Tuning a nanobody against the mannitol repressor protein

The starting design is a 124-residue nanobody that sets all three CDR loops against the mannitol repressor protein from Erwiniaceae, across several helices and a neighbouring strand.

Target sequence: MDREIFQQLFGSTSVANAIISSSESVDDIGVVLRMHLVTESFLEAFICSALGSAEVFSTDSDDRVVLKLNYHSKLGLAYKLGLPLPAYRAFEKLNGMRNKLAHRIEHDFITDSTLDSLTSQIRNIDVGITHPLEEEQAEFFHPNGDSRGVFSLTSEETPKRVKLMILVSALIRRSTQVTVGFS

Starting nanobody: AVQLQASGGGFVQPGGSLRLSCAASGFTFNLFSMGWFRQAPGKEREFVSYINMNGSTTYYEDSVKGRFTISRDNSKNTVYLQMNSLRAEDTATYYCAAIFFSLVSSVRFKPDYWGQGTQVTVSS

Predicted starting complex, target first:
Amino acid sequence: MDREIFQQLFGSTSVANAIISSSESVDDIGVVLRMHLVTESFLEAFICSALGSAEVFSTDSDDRVVLKLNYHSKLGLAYKLGLPLPAYRAFEKLNGMRNKLAHRIEHDFITDSTLDSLTSQIRNIDVGITHPLEEEQAEFFHPNGDSRGVFSLTSEETPKRVKLMILVSALIRRSTQVTVGFS
Amino acid sequence: AVQLQASGGGFVQPGGSLRLSCAASGFTFNLFSMGWFRQAPGKEREFVSYINMNGSTTYYEDSVKGRFTISRDNSKNTVYLQMNSLRAEDTATYYCAAIFFSLVSSVRFKPDYWGQGTQVTVSS
Repeated sequence: MDREIFQQLFGSTSVANAIISSSESVDDIGVVLRMHLVTESFLEAFICSALGSAEVFSTDSDDRVVLKLNYHSKLGLAYKLGLPLPAYRAFEKLNGMRNKLAHRIEHDFITDSTLDSLTSQIRNIDVGITHPLEEEQAEFFHPNGDSRGVFSLTSEETPKRVKLMILVSALIRRSTQVTVGFS
Repeated sequence: AVQLQASGGGFVQPGGSLRLSCAASGFTFNLFSMGWFRQAPGKEREFVSYINMNGSTTYYEDSVKGRFTISRDNSKNTVYLQMNSLRAEDTATYYCAAIFFSLVSSVRFKPDYWGQGTQVTVSS
């Protein structure tokens, strides 16, 4: 894994802004769409890092060939390049959530069943990780710096969109730790 | 490896000012939330200030609010702590800390990485 390529591609300001913007949202659809985009950016950076080429998905006008892969194809390639099976299944669930938005007239698209399935898969991303996933929390702030409160993954008072954000953050953290690494 | 290098400490009289810097290397700075902590002799390390990944949210412990300002320059991979109106009780070793890809504005985070600290001494 080429750590510098991963940092170049996934360390963009747009990834940070997508996470920050989701924390301000009261809209479940917006959170699902943004989390899906963040995870697709991770998959692209992972593939490039594994292949040692930052330009795999480049659309430079001088390129004779432009590679176009959808999310599902990127996910399959990432798995073949070393993404752990629990991580693959978690990304697959997120892609499924996104695809339901395109095909539904009425929605119940962040469900306890989906959150439980994500939790189970993300918990199984374990190459020496000892921190219990169920202890994950988030704290959000108003623009003036006042706390909006502390939200835990296991509380029934935590909105489902916030639980999804906690799980996606943990998915990205754990997937990075067990593949690319921080050091 | 991720490395955090804190600097800018020193001796200062009460009412004076200091600016601490923390330079980061080894992984992309843009995906870290950053914070400052301090530890006085014989006391536990305490939270001082926090800044999120893009700098849009800051948070301060009550005893420093209005006197300290945290900022970051992502182009230089550096976080700063401007300390004004310094008091004897601000005397401590100051540590910068980082957490990777945390949800926005976590105040009670367990940092992934710590700097080695820089000494601030406020004495008349």

Numbering is sequential along each chain, without an antibody scheme. In CDR3, F100 lies on target R173, T176 and F182, F101 sits among target F10, V15, I19 and I172, L103 reaches target A138, F140 and M165, and D112 forms a salt bridge with target R173. CDR1 meets target Q7, F10, G11 and F182, while CDR2 spans target A16 to I20 and reaches F141. All structures and outcomes here are computed predictions, untested by experiment. Each design is built on the best one so far, called the template.

With F101W, V104I and S106W, the predicted hold on the target is looser than the template's. W101 reaches target M35 and V38 but gives up F10, V15 and a backbone hydrogen bond to S169. Positions 104 and 106 stay marginal. The larger ring may sit awkwardly, though its effect is not isolated.

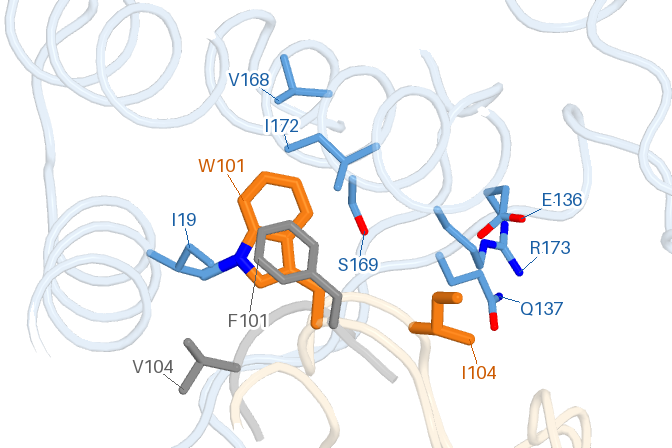
F101W and V104I near target I19, Q137, S169 and I172, with old side chains gray, new ones orange and target residues blue. In every panel, a dashed line is a polar contact in that particular model; the text counts only contacts that most of the models share.

In silico, L31D, I99V, S105G and V107F together should sharply lower affinity. No reliable placement emerges, so only the old contacts offer clues. Of the four, only L31 had a substantial contact, with target F10 and G11, and a carboxylate plausibly suits that nonpolar spot poorly.

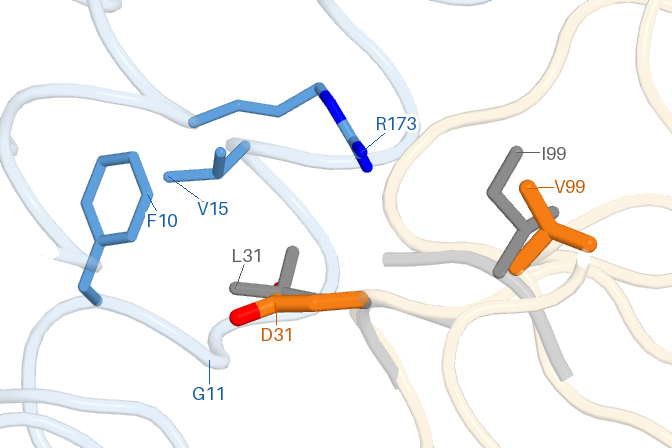
L31D and I99V laid onto the template's pose, near target F10, G11 and R173.

The L103F, V104T, D112E mutant is expected to bind less avidly than the template. F103 trades target A138 and F140 for I19, M35 and S169, while T104 picks up target F140. Target R173 loses both its salt bridge to position 112 and its hydrogen bond to the binder's F100 backbone, which may outweigh the new packing.

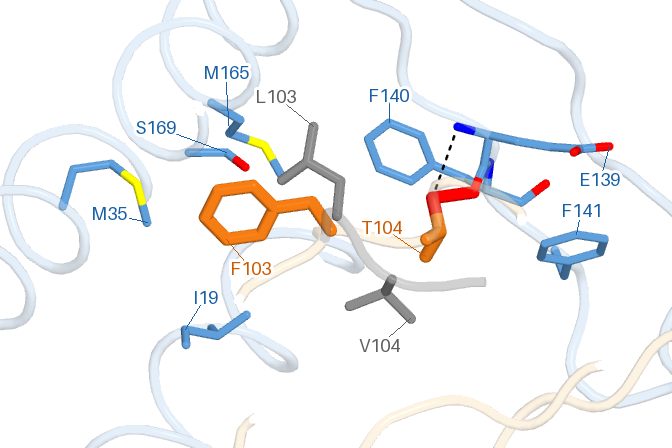
L103F and V104T among target I19, M35, F140 and M165.

Judged against the template, T28R, T57L and Y113I loosen the modelled hold. Position 28 shifts from target Q7 to R3, putting two arginines together. L57 no longer rests on target F141, nor I113 on target F182. Losing contact with these two rings is a likely cost, even though binder F32 moves onto the latter.

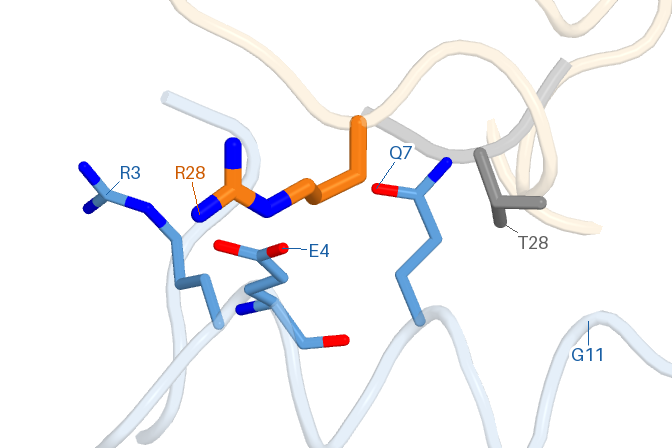
T28R beside target R3, E4, Q7 and G11.

M53W, N54V and T57I are computed to raise affinity. W53 keeps methionine's contacts with target A16 and I19 and adds V15. V54 gives up a hydrogen bond to target N17 and settles on A16, while I57 moves from target F141 to I20. This nonpolar helix face appears to welcome hydrophobic partners, although new CDR1 contacts, including a backbone hydrogen bond from T28 to target F182, may also help. This design becomes the template.

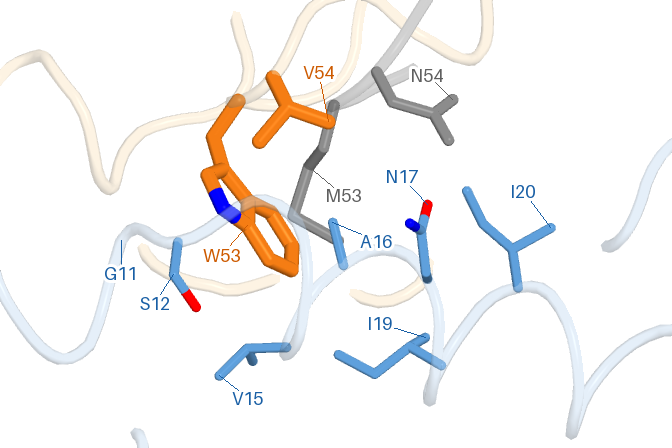
M53W and N54V against target V15, A16, N17, I19 and I20.

The Y59N, I99R, L103F mutant is predicted to bind less avidly than the new template. N59 stays on target F141 and hydrogen bonds to the G145 backbone, R99 forms a salt bridge with target E136, and F103 nestles among target I19, S22, M35 and V38. Against that, R99 approaches the like charge of target R173, and binder T28 and N30 lose backbone hydrogen bonds. The contacts do not clearly explain the net loss.

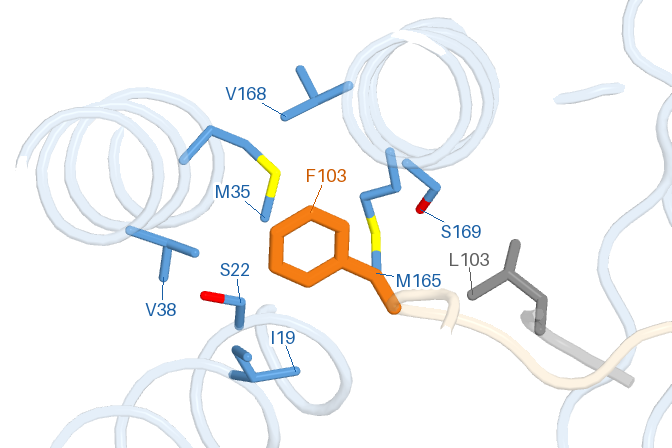
L103F near target I19, S22, M35 and V38, with the old binder laid onto the new pose.

T28R, I99F and S105G give a looser computed grip than the template's. R28 retains target Q7 and the backbone pairing with F182 but leaves R3, and binder N30 loses its hydrogen bond to target Q7. F99 finds no lasting partner, while G105 may add loop flexibility for little contact in return.

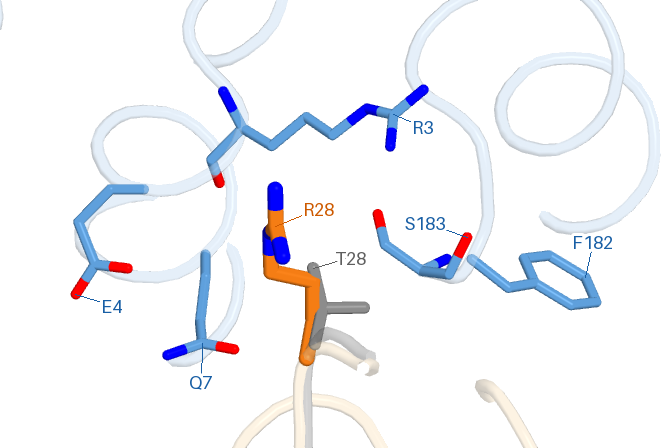
T28R with target R3, Q7, F182 and S183.

In silico, Y59I, F100K and V104H should greatly lower affinity. The nanobody cannot be placed with confidence. F100 had covered target R173, T176 and F182, and lysine would replace that broad ring with a positive charge beside an arginine. That is a plausible cause, but the Y59 ring on target F141 disappears too.

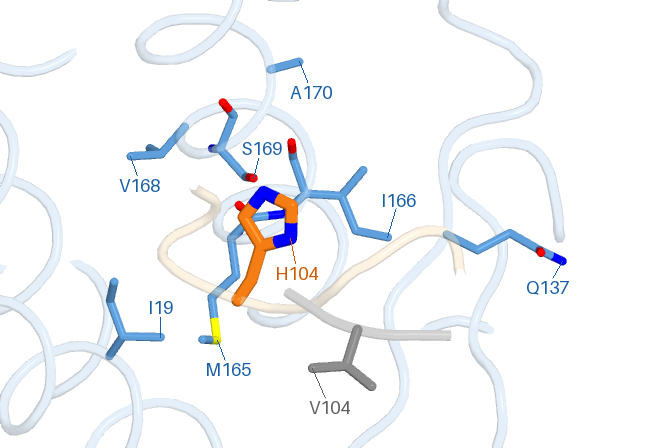
V104H laid onto the template's pose, with target Q137, M165, I166 and S169.

The Y50F, I99R, L103F, V104P mutant is expected to bind more avidly than the template. F50 gains target F141, where tyrosine made no steady contact, and P104 lies on target E139 and F140, a strand that valine only grazed. R99 again pairs with target E136. F103 contacts target I19, S22, S23, F140 and M165, with a backbone hydrogen bond to S169. Since I99R and L103F also appeared in a losing design, their company seems to matter, perhaps because proline steadies the loop. All four substitutions carry forward.

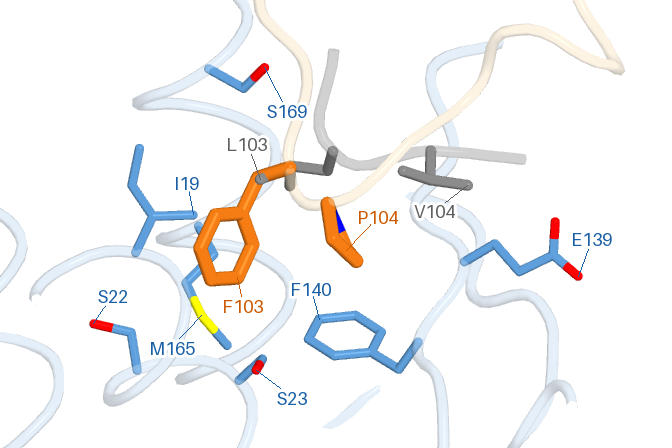
L103F and V104P against target I19, S22, E139, F140 and M165.

Against this template, T28S, N30S, F50Y and R99G leave the predicted hold far looser. There is no trustworthy pose to inspect. The replaced residues had touched target R3, Q7, F141, E136 and R173, so support is probably weakened in all three loops at once.

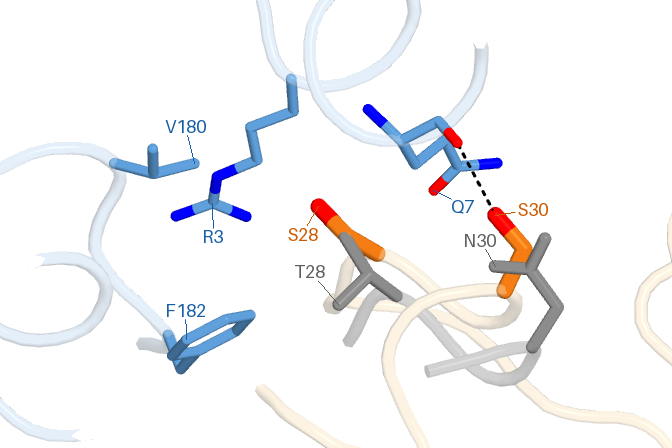
T28S and N30S near target R3, Q7 and F182.

F100Y, F103I and D112E are computed to lower affinity substantially. Y100 keeps the old contacts and adds a hydrogen bond to target T176, and E112 preserves the salt bridge. I103 gains target M35 but loses S22, S23 and F140, while binder F109 leaves target E139 and V150. These modest shifts do not readily explain so large a drop.

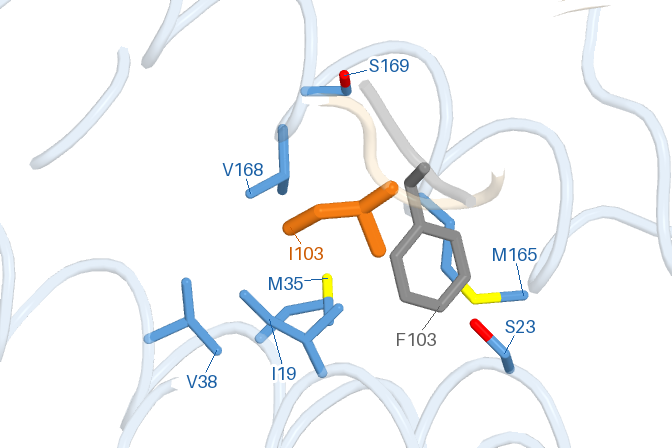
F103I among target I19, S23, M35, M165 and S169.

The G26Y, I57R, S102R mutant is predicted to bind far less avidly than the template. Y26 rests on target S183. R102, replacing a serine with little contact, takes target E136 away from binder R99 and brings another positive charge near target R173. Meanwhile, binder positions 50 and 57 both stop packing against target F141. Crowded charges and an uncovered ring could each contribute.

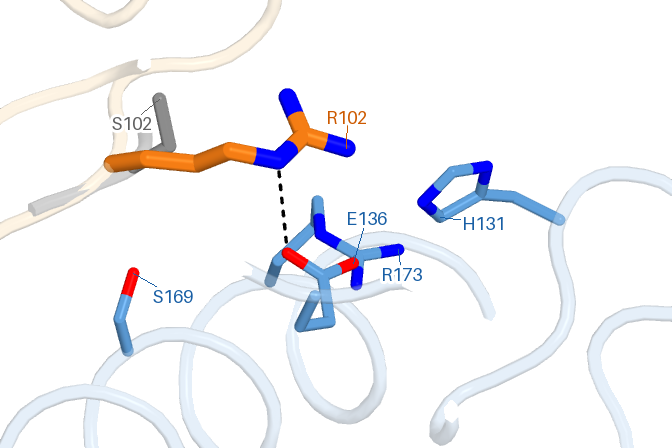
S102R with target H131, E136, S169 and R173.

With F50Y, R99E, P104I and D112E, the modelled hold is much looser than the template's. The first three positions all disengage, giving up their contacts along target E136 to F141. A glutamate at 99 would be expected to repel the target E136 that arginine paired with. E112 keeps its salt bridge, so the detachment at the other three looks the likelier cause.

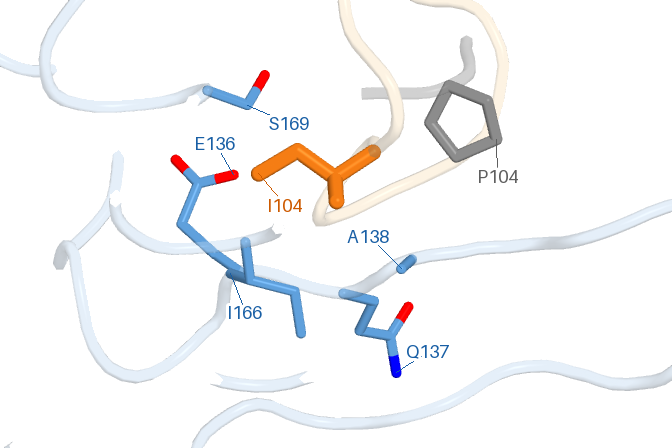
P104I near target E136, Q137 and A138, with the old binder laid onto the new pose.

In silico, V54F, F100N, F101Y and F103E should cut affinity steeply. No dependable complex results. The three CDR3 phenylalanines had covered largely nonpolar surface, including target F10, I19, M165, I172 and F182. Burying polar or charged groups there probably costs too much lost hydration, and the bulkier F54 may also crowd target A16.

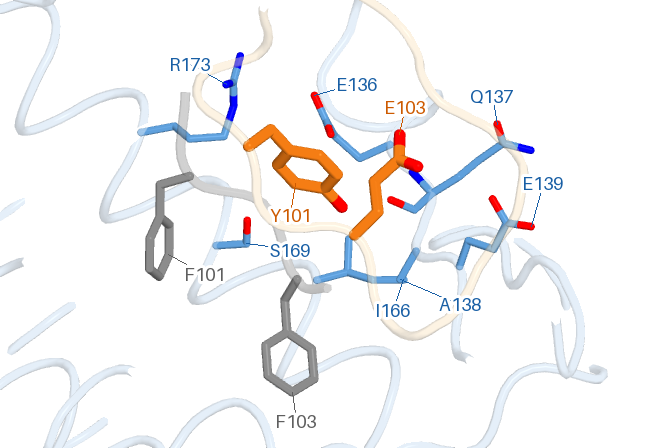
F101Y and F103E laid onto the template's pose, with target E136, I166, S169 and R173.

The I57T, R99D, F100E mutant is expected to bind much less avidly than the template. Its position on the target is unresolved. Acids might seem good partners for target R173, but these remove the F100 ring that lay against it and put negative charge where R99 paired with target E136, either of which could hurt.

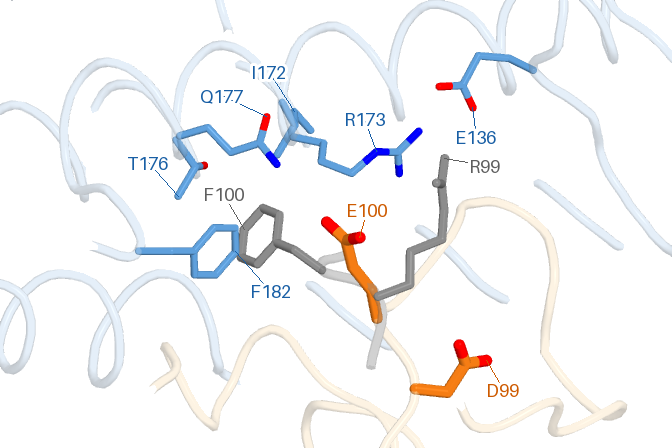
F100E and R99D near target E136, R173, T176 and F182.

Judged against the template, F29I, T58K and Y59N make the predicted hold firmer. N59 keeps target F141 and swaps packing on S147 for a hydrogen bond to the G145 backbone. K58 only brushes that loop, and I29 has no steady contact. Nearby, the backbones of binder G26 and T28 gain hydrogen bonds to target R3 and Q7 as some packing there is lost, so I29 may let CDR1 reseat. This design becomes the template.

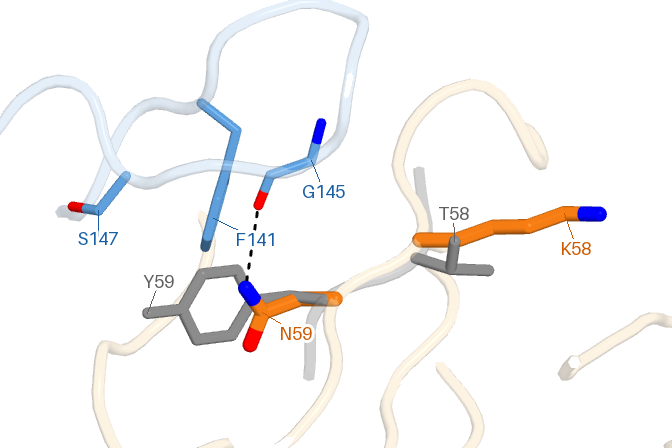
Y59N and T58K beside target F141, G145 and S147.

F27R, F32L and Y113D are computed to lower affinity. R27 stays on target F182 and adds hydrogen bonds, but sits near the positive target R3. L32 loses target F182, and D113 lacks tyrosine's hydrogen bond to the target S183 backbone. The new polar contacts apparently do not make up for these costs, and the template stays.

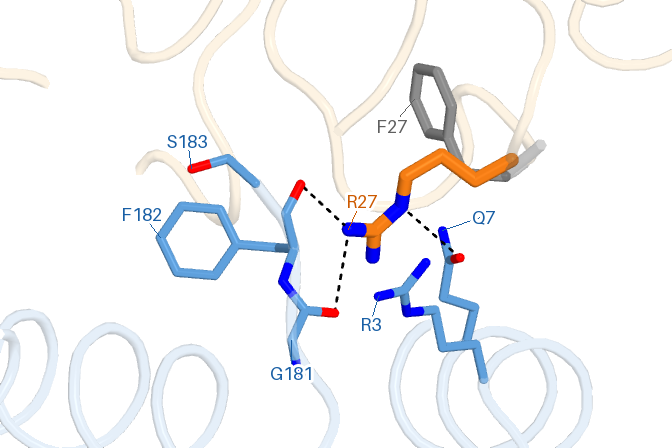
F27R among target R3, Q7, G181 and F182.

The best design overall carries F29I, Y50F, M53W, N54V, T57I, T58K, Y59N, I99R, L103F and V104P, and is predicted to bind far better than the start.

Final nanobody: AVQLQASGGGFVQPGGSLRLSCAASGFTINLFSMGWFRQAPGKEREFVSFINWVGSIKNYEDSVKGRFTISRDNSKNTVYLQMNSLRAEDTATYYCAARFFSFPSSVRFKPDYWGQGTQVTVSS

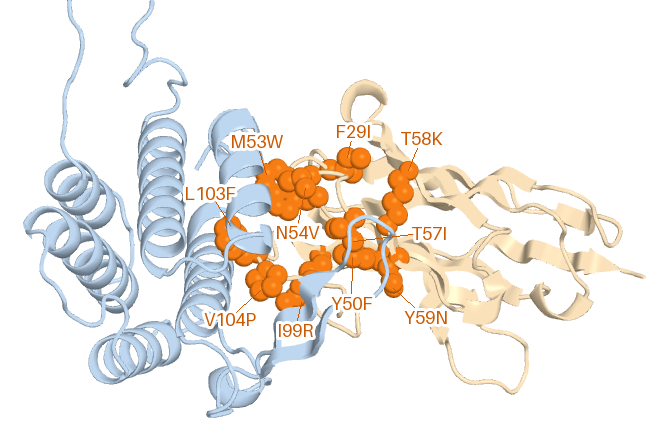
The whole final complex, with the target pale blue, the binder pale orange and side chains that differ from the start as orange spheres.

For this target, the predictions favor an aromatic CDR3 core: F100 on target R173, T176 and F182, F101 on target F10, I19 and I172, and F103 among target I19, M35 and M165. Around it they favor hydrophobic W53 and V54 on the helix bearing target A16, F50 and I57 on target F141, P104 against target F140, and aromatic F27 and F32 on target F182. Polar residues work at the edges, with D112 pairing with target R173 and N59 bonding to the target G145 backbone. R99 is retained, though its salt bridge to target E136 is absent from the final model.

Because substitutions always came in groups, these are preferences for combinations: Y59N, I99R and L103F lose as a trio, yet all end up in the best design. The predictions disfavor designs that put charge at binder positions 31, 100 or 103, add arginine near target R3 or a second one near target R173, or strip packing from target F141 and F182.